Q: The target is a DUF2087 domain-containing protein: MTKSITDFQDEHGRITGWPSDRRVAHQQAILHHLRGLFESGVAYGRAEVERLLADHTTLEDPTILIPELVEGDYLATDGQTYWRADSRPGSPSAEPRG

The starting binder is a nanobody: QVQLQESGGGLVQAGGSLTLSCAVSGLIFSINKVGWFRQAPGKEREFVAAISLSTPNTYYTDSVKGRFTISRDNAKNTVFLQMNSLKPEDTAVYYCAAKDPSYTNIRRLSPDELYWGQGTQVTVSS

This is the structural model for those sequences.
Amino acid sequence: MTKSITDFQDEHGRITGWPSDRRVAHQQAILHHLRGLFESGVAYGRAEVERLLADHTTLEDPTILIPELVEGDYLATDGQTYWRADSRPGSPSAEPRG
Amino acid sequence: QVQLQESGGGLVQAGGSLTLSCAVSGLIFSINKVGWFRQAPGKEREFVAAISLSTPNTYYTDSVKGRFTISRDNAKNTVFLQMNSLKPEDTAVYYCAAKDPSYTNIRRLSPDELYWGQGTQVTVSS
Repeated sequence: MTKSITDFQDEHGRITGWPSDRRVAHQQAILHHLRGLFESGVAYGRAEVERLLADHTTLEDPTILIPELVEGDYLATDGQTYWRADSRPGSPSAEPRG
Repeated sequence: QVQLQESGGGLVQAGGSLTLSCAVSGLIFSINKVGWFRQAPGKEREFVAAISLSTPNTYYTDSVKGRFTISRDNAKNTVFLQMNSLKPEDTAVYYCAAKDPSYTNIRRLSPDELYWGQGTQVTVSS
């Protein structure tokens, strides 16, 4: 069940706030929305993850979302490289170099 | 039904090491993450570490980072917690827990939403 996140978006669709831990369903809906910034089977470095989040949020520190995306299994990481956690293991050329 | 069985607890001297095991059986596809919690006398149960069953993701509470390592052996459906450099404050009952795949955010995990083992005692003598 996905909560509406429009109260947390500006006119460009950027995320404008991170709800408190009391509002877990809204947090989950925001993270679900943000995972869409990432293509399946594509490897991302930390800096690129930060840039994508900075470009699609108005948060003062968008890096607070990275642990949330990993803990929720929206992204996977080996500590250096990030990828969509729901990606199927592919050929080595499609898999993150990590 | 998912079933969890811990083993490997015992008495160890401070500075020593111990490996806990959590054997997972039953409807294994009904879970996507396994972790360890611990409860010391007079304290609330606290998260220690967790591992995803489908990704390399691992998570640790700050007080155990660098000392504990969580791992899994998918062929045996077993999750391990390697505990090194043990301290008396690590003394607790350690519980294995598993999370339903329908929950994607760890913060939705209340005790009622987790599957639990029976617990194994770890005692670290000074």

How does it sit on the target?

A: Every structure and binding effect described here is computed, not measured. Numbering runs sequentially along each chain, without an antibody scheme.

In the binder's CDR2, Asn57 hydrogen-bonds to the backbone of target Val70, Leu75 and Thr77, while binder Thr55, Pro56 and Tyr59 rest on the surrounding surface. Binder Lys33, in CDR1, forms a salt bridge with target Asp73. In CDR3, Thr104, Arg107 and Arg108 meet target Gln28, Glu68 and Val24, respectively. This design is the first incumbent, the running best on which each trial builds.

Q: Could arginine in place of Lys33, glycine in place of Ser52 and tryptophan in place of Tyr59 weaken the interaction?

A: Yes, they likely weaken it. Binder Lys33 and Tyr59 both engage target Glu71 and Asp73, and larger side chains may fit there poorly. The variant's pose is too uncertain to tell.

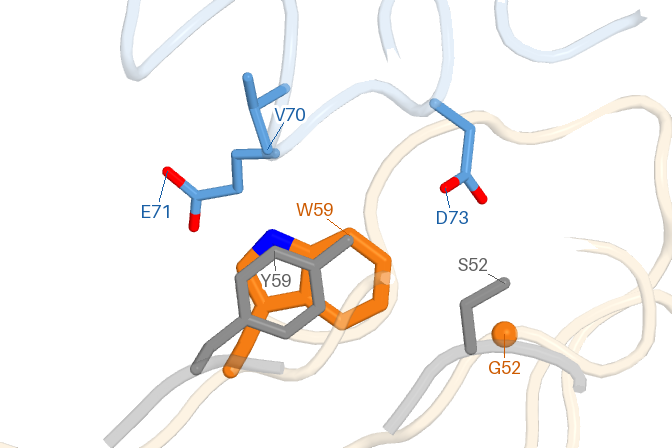
Tryptophan in place of Tyr59 and glycine in place of Ser52, with old side chains gray, new ones orange, and target Val70, Glu71 and Asp73 blue. The close-ups each come from a single predicted structure, whose polar contacts are dashed; the text counts only contacts that most of the models share.

Q: What is the impact of isoleucine in place of Asn57 and proline in place of Arg108?

A: Predicted binding strength decreases, and no reliable pose emerges. Isoleucine's side chain cannot reproduce asparagine's hydrogen bonds, and proline may distort CDR3 where it meets target Val24.

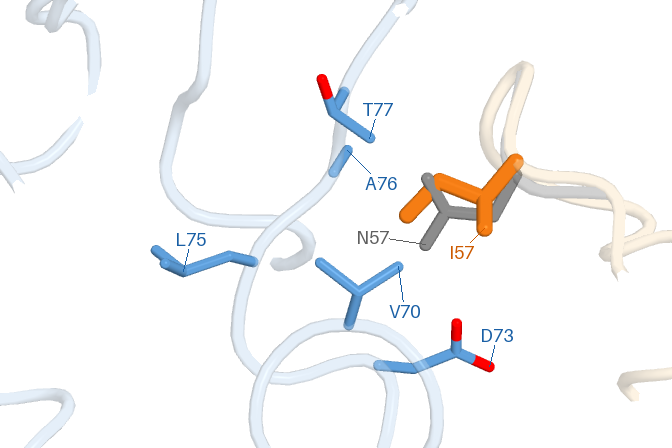
Isoleucine in place of Asn57, overlaid on the incumbent's pose near target Val70, Leu75 and Thr77.

Q: Do arginine in place of Ser52, tyrosine in place of Pro56 and proline in place of Thr104 reduce binding?

A: Yes, they are predicted to reduce it. The new contacts are unclear, but tyrosine may crowd target Trp83, where binder Pro56 rests, and proline lacks threonine's means of hydrogen-bonding to target Gln28.

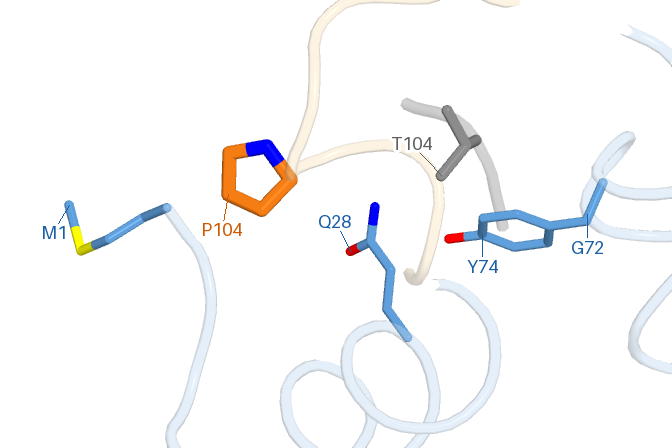
Proline in place of Thr104, overlaid on the incumbent's pose near target Gln28, Gly72 and Tyr74.

Q: Would I miss a better binder by skipping tyrosine in place of Ser52, leucine in place of both Asn57 and Thr104, and phenylalanine in place of Arg107?

A: No, modelled binding declines. The variant cannot be placed reliably, but hydrophobic side chains presumably forfeit binder Asn57's hydrogen bonds and the polar links to target Gln28 and Glu68.

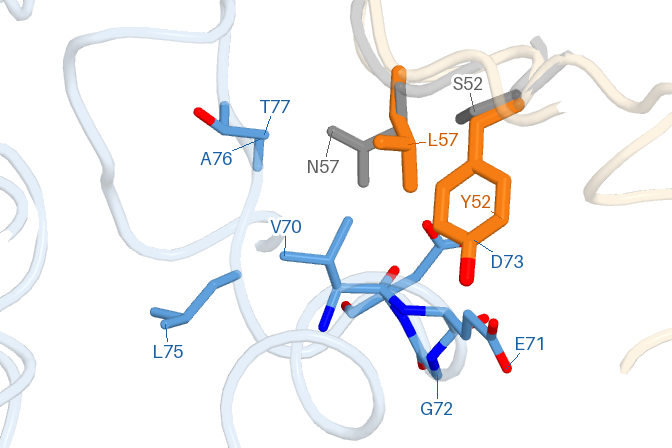
Leucine in place of Asn57 and tyrosine in place of Ser52, overlaid on the incumbent's pose near target Val70, Asp73 and Leu75.

Q: Are asparagine in place of Tyr103 and serine in place of Asp112 likely to strengthen binding?

A: Yes, likely, and both enter the incumbent. Binder Tyr103 has no consistent partner, whereas Asn103 hydrogen-bonds to the backbone of target Gly72 and Asp73 and lies against target Tyr74. A small amide suits exposed backbone because it can both donate and accept hydrogen bonds. Position 112 makes no lasting contact either way, so Asn103 is the more plausible cause, though it is not tested alone.

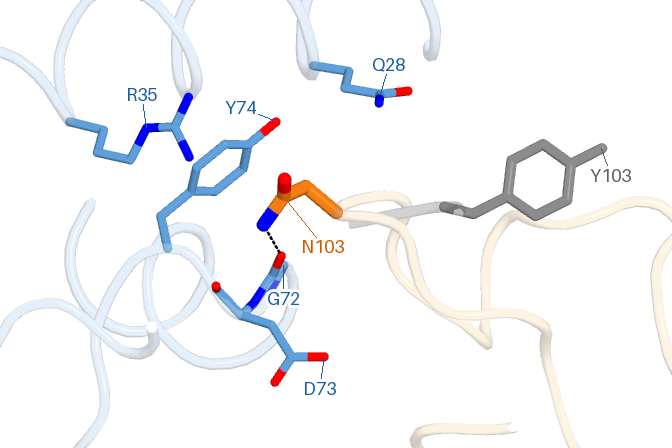
Asparagine in place of Tyr103, with the earlier binder overlaid on the new pose near target Gly72, Asp73 and Tyr74.

Q: Suppose the binder has lysine in place of both Asn32 and Tyr59. What happens?

A: Binding probably weakens. In the incumbent, Asn32 grazes target Asp73, and Tyr59 hydrogen-bonds to the backbone of target Glu71. Lysines might seem suited to these acidic neighbours, and without a dependable pose the contacts do not explain the decline.

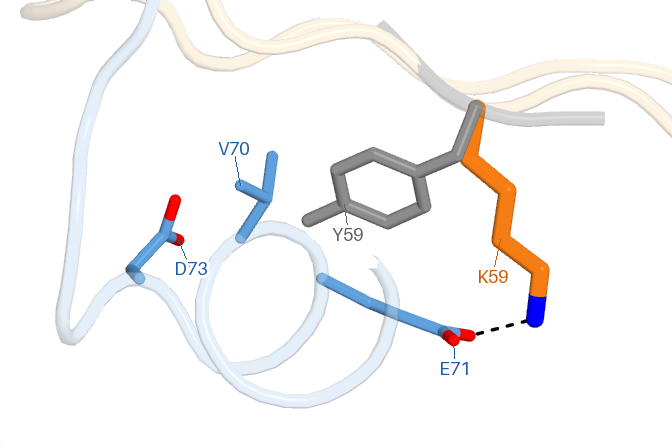
Lysine in place of Tyr59, near target Val70, Glu71 and Asp73.

Q: Could valine in place of Asn57 weaken the interaction?

A: Yes, it likely weakens it greatly, and here the substitution stands alone. Asparagine's amide bonds to the backbone of target Val70, Leu75 and Thr77, which valine's branched, nonpolar side chain cannot do. The pose becomes uncertain, suggesting that these bonds anchor CDR2.

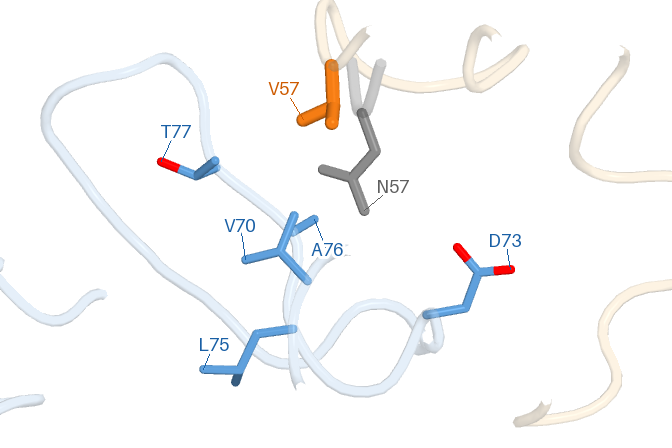
Valine in place of Asn57, near target Val70, Leu75 and Thr77.

Q: Identify the impact of arginine in place of Thr55, asparagine in place of Tyr59, tyrosine in place of Ser102 and valine in place of Arg108.

A: Computed binding strength falls sharply. In this incumbent, Arg108 forms salt bridges with target Asp21 and Glu68, which valine cannot keep. Packing against target Ala76 and Glu71 may suffer too, but the new arrangement is unresolved.

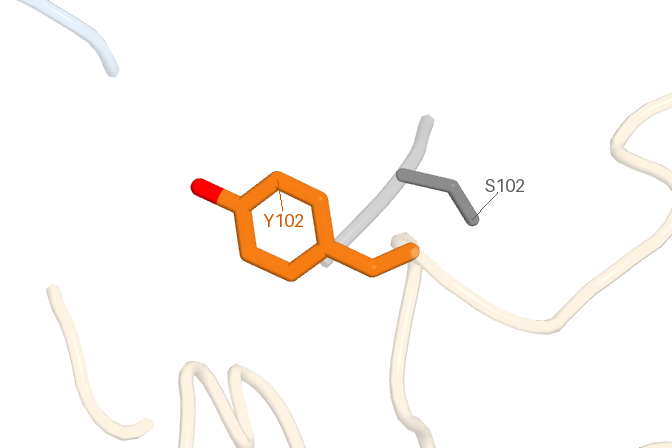
Tyrosine in place of Ser102, overlaid on the incumbent's pose, with no target residue close enough to draw.

Q: Do tyrosine in place of Asn103 and lysine in place of Asn105 reduce binding?

A: Yes, a reduction is expected. Restoring tyrosine probably sacrifices the backbone bonds to target Gly72 and Asp73, while lysine replaces a hydrogen-bonding partner of target Glu71. No trustworthy pose shows what takes over.

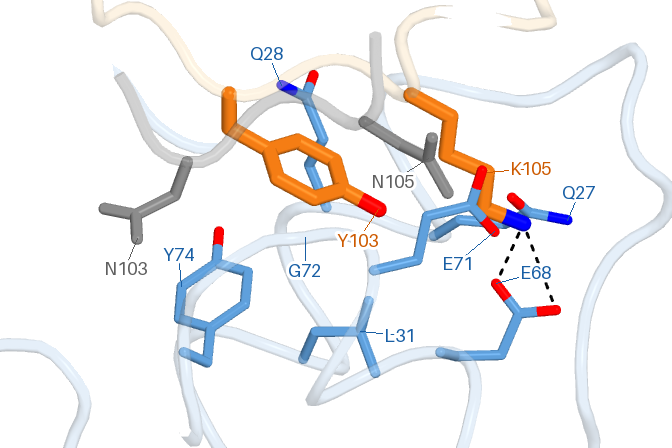
Lysine in place of Asn105 and tyrosine in place of Asn103, near target Glu71, Gly72 and Tyr74.

Q: If I drop arginine in place of Asn105 from the panel, do I miss a better binder?

A: Yes, keep it; it is predicted to bind better and joins the incumbent. Asparagine engages only target Glu71. Arginine still lies against that residue, but also hydrogen-bonds to target Gln27, leans on target Leu31 and forms a salt bridge with target Glu68. Its length and charge appear to let it span these helical surfaces. Among other shifts, binder Arg108 gives up its bridge to Glu68, and binder Asn103 takes over from Thr104 in bonding to target Gln28.

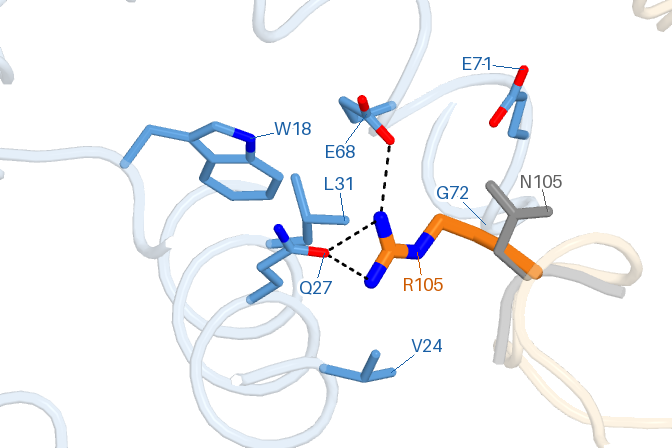
Arginine in place of Asn105, near target Gln27, Leu31, Glu68 and Glu71.

Q: Are asparagine in place of Thr55, isoleucine in place of Arg107 and leucine in place of Arg108 likely to strengthen binding?

A: No, they probably weaken it severely. Binder Arg107 pairs with target Glu68 and Glu71, and binder Arg108 with target Asp21. Removing both charges beside this acidic patch is a plausible cause, although the variant's placement is uncertain.

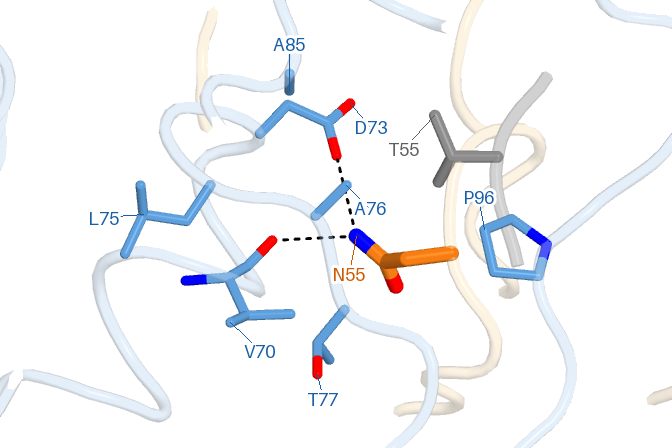
Asparagine in place of Thr55, near target Asp73, Ala76 and Thr77.

Q: What would happen with histidine in place of Thr104?

A: Binding would probably weaken. Threonine only brushes target Gln28, whereas histidine hydrogen-bonds to target Gln27 and Glu68 and presses against target Leu31. Other bonds appear too, but binder Asn103 loses its bonds to target Gln28 and Gly72, and binder Pro56 leaves target Thr77. The added contacts may come at the expense of better ones.

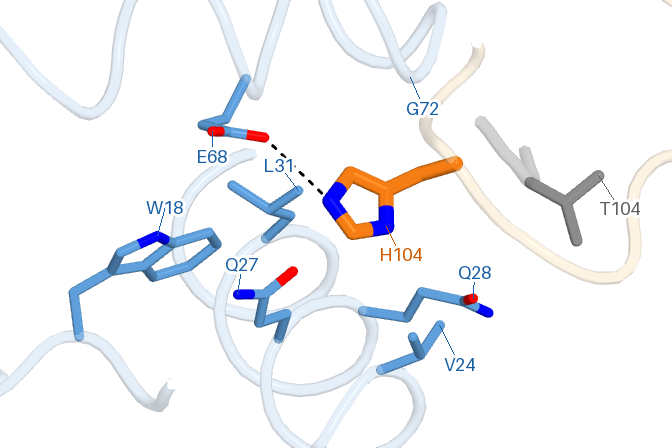
Histidine in place of Thr104, near target Gln27, Gln28, Leu31 and Glu68.

Q: Could isoleucine in place of Pro101, serine in place of Thr104 and leucine in place of Arg108 weaken the interaction?

A: Unlikely; they are expected to strengthen it, and all are carried forward. Leucine loses the salt bridge to target Asp21 but stays against that residue and target Val24. Serine only skims the target, and position 101 has no stable contact before or after. Binder Tyr59 and Arg105 gain packing against target Pro67 and Gly72, respectively, so the loops may settle better, but no single substitution can be credited.

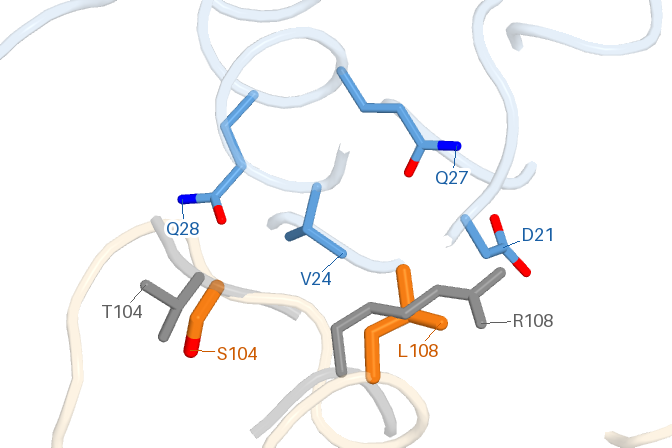
Leucine in place of Arg108 and serine in place of Thr104, near target Asp21, Val24 and Gln28.

Q: What is the impact of serine in place of Asn57, histidine in place of Tyr59, phenylalanine in place of Ile106 and asparagine in place of Arg107?

A: Predicted binding strength drops steeply, leaving the pose in doubt. Serine is probably too short to reproduce asparagine's bonds to the target backbone, and a neutral residue at 107 cannot form salt bridges with target Glu68 and Glu71.

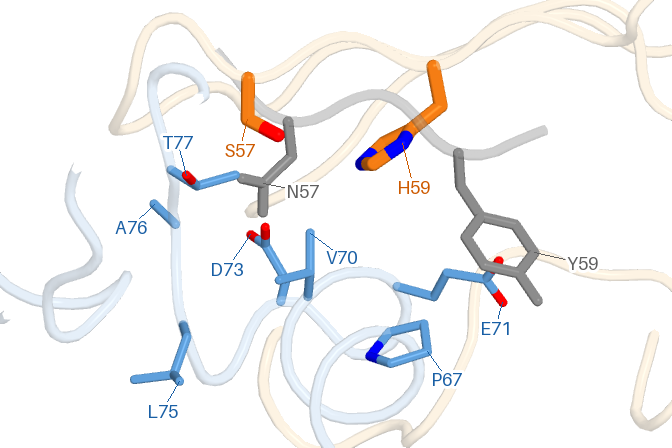
Serine in place of Asn57 and histidine in place of Tyr59, near target Pro67, Val70, Glu71 and Leu75.

Q: Do threonine in place of Ser104, phenylalanine in place of Ile106 and arginine in place of Leu108 reduce binding?

A: Yes, the predicted reduction is large. Threonine rests against target Gln28, phenylalanine stays as peripheral as isoleucine, and arginine pairs with target Asp21, Glu68 and Glu71. However, binder Arg107 loses its bridge to Glu68, and binder Tyr59 leaves target Pro67. Neighbouring arginines may compete for the same partners, but the contacts do not explain so large a decline.

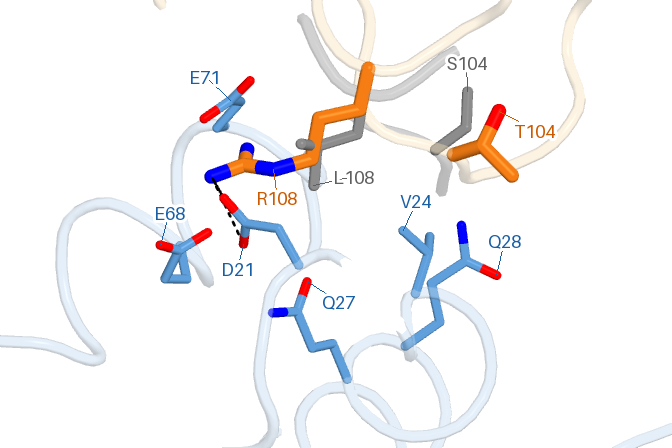
Arginine in place of Leu108 and threonine in place of Ser104, near target Asp21, Gln28, Glu68 and Glu71.

Q: Would I miss a better binder by omitting leucine in place of Ser52, glycine in place of Tyr59, isoleucine in place of Arg105 and glutamate in place of Leu108?

A: No, computed binding declines greatly. With no settled pose, the reasons are inferred: glycine removes tyrosine's packing, isoleucine cannot keep arginine's polar contacts, and glutamate may repel target Asp21.

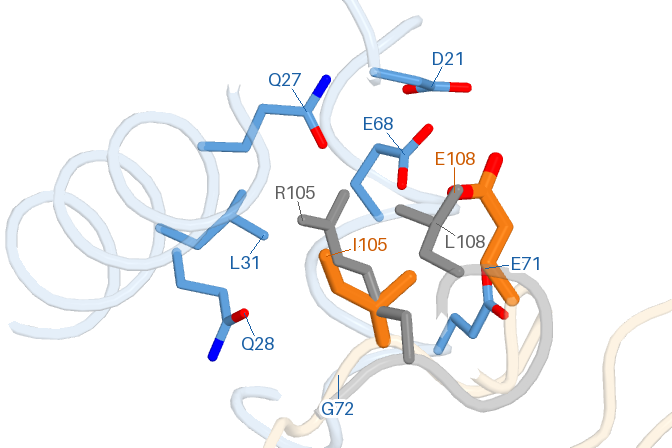
Isoleucine in place of Arg105 and glutamate in place of Leu108, overlaid on the incumbent's pose near target Asp21, Gln27 and Glu68.

Q: Are arginine in place of Ser54, lysine in place of Tyr59, threonine in place of Asp100 and glutamate in place of Ser102 likely to strengthen binding?

A: Yes, likely, and all enter the incumbent. Tyrosine lies against target Pro67 and Glu71; lysine keeps only the Glu71 contact but adds a salt bridge to it. The other positions touch the target little or not at all. The same lysine fares worse in an earlier incumbent alongside binder Lys32, so any benefit from it seems to depend on context.

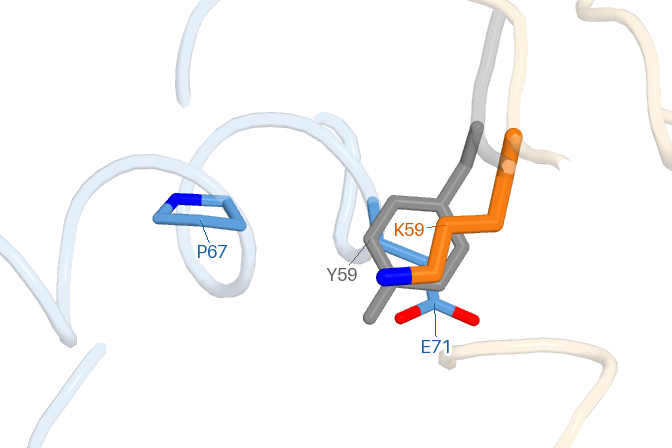
Lysine in place of Tyr59, near target Pro67 and Glu71.

Q: Suppose tyrosine goes in place of each of Lys59, Glu102 and Asn103, with lysine in place of Leu108. What happens?

A: Binding probably weakens. Binder Lys108 and Lys99 gain salt bridges to target Asp21 and Asp73, respectively, but position 59 loses its bridge to target Glu71. Binder Tyr102 makes only glancing contact. Binder Tyr103 meets target Tyr74 and Gln28, yet lacks the backbone bonds to target Gly72 and Asp73. The losses apparently outweigh the gains.

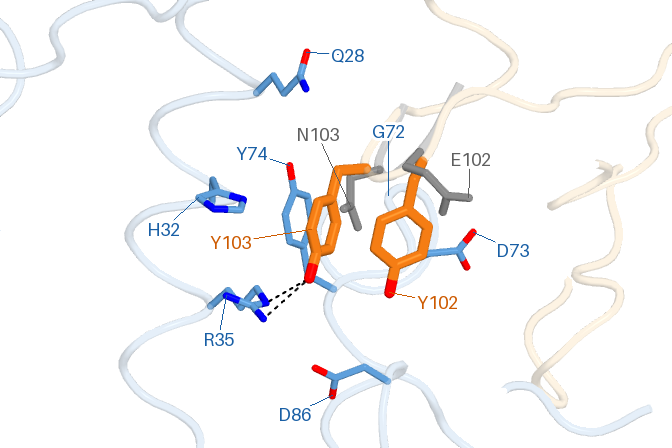
Tyrosine in place of both Asn103 and Glu102, near target Gln28, Gly72, Asp73 and Tyr74.

Q: Which design comes out best overall?

A: The incumbent carrying Arg54, Lys59, Thr100, Ile101, Glu102, Asn103, Ser104, Arg105, Leu108 and Ser112. It is predicted to bind far better than the start, with a confidently modelled interface.

Its sequence is: QVQLQESGGGLVQAGGSLTLSCAVSGLIFSINKVGWFRQAPGKEREFVAAISLRTPNTKYTDSVKGRFTISRDNAKNTVFLQMNSLKPEDTAVYYCAAKTIENSRIRLLSPSELYWGQGTQVTVSS

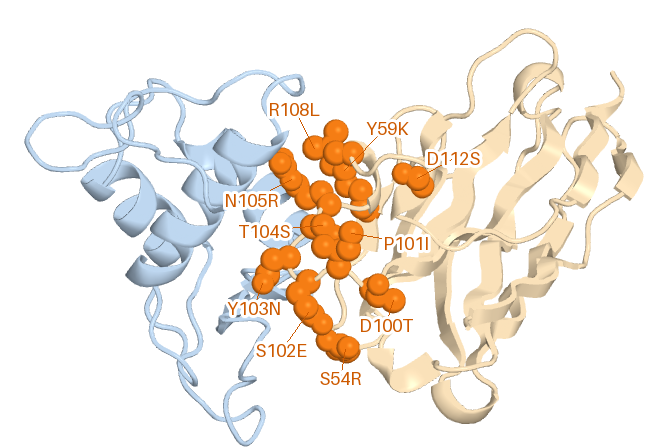
The whole final complex, with the target pale blue, the binder pale orange and side chains that differ from the start as orange spheres.

Q: What does this target want from a binder?

A: The predictions favor small amides against its exposed backbone: binder Asn57 at target Val70, Leu75 and Thr77, and binder Asn103 at target Gly72 and Asp73. They also favor long, positive side chains at binder positions 33, 59, 105 and 107, facing the acidic surface of target Asp21, Glu68, Glu71 and Asp73. Binder Thr55, Pro56 and Leu108 supply packing. Single substitutions support Asn57, Arg105 and a small residue at 104; the rest is inferred from contacts and combined changes.

The predictions disfavor hydrophobic replacements for binder Asn57, histidine at 104, and combinations that strip the charge from 105 or 107. Extra hydrogen bonds or salt bridges also seem a poor trade when they displace those already holding the loops in place.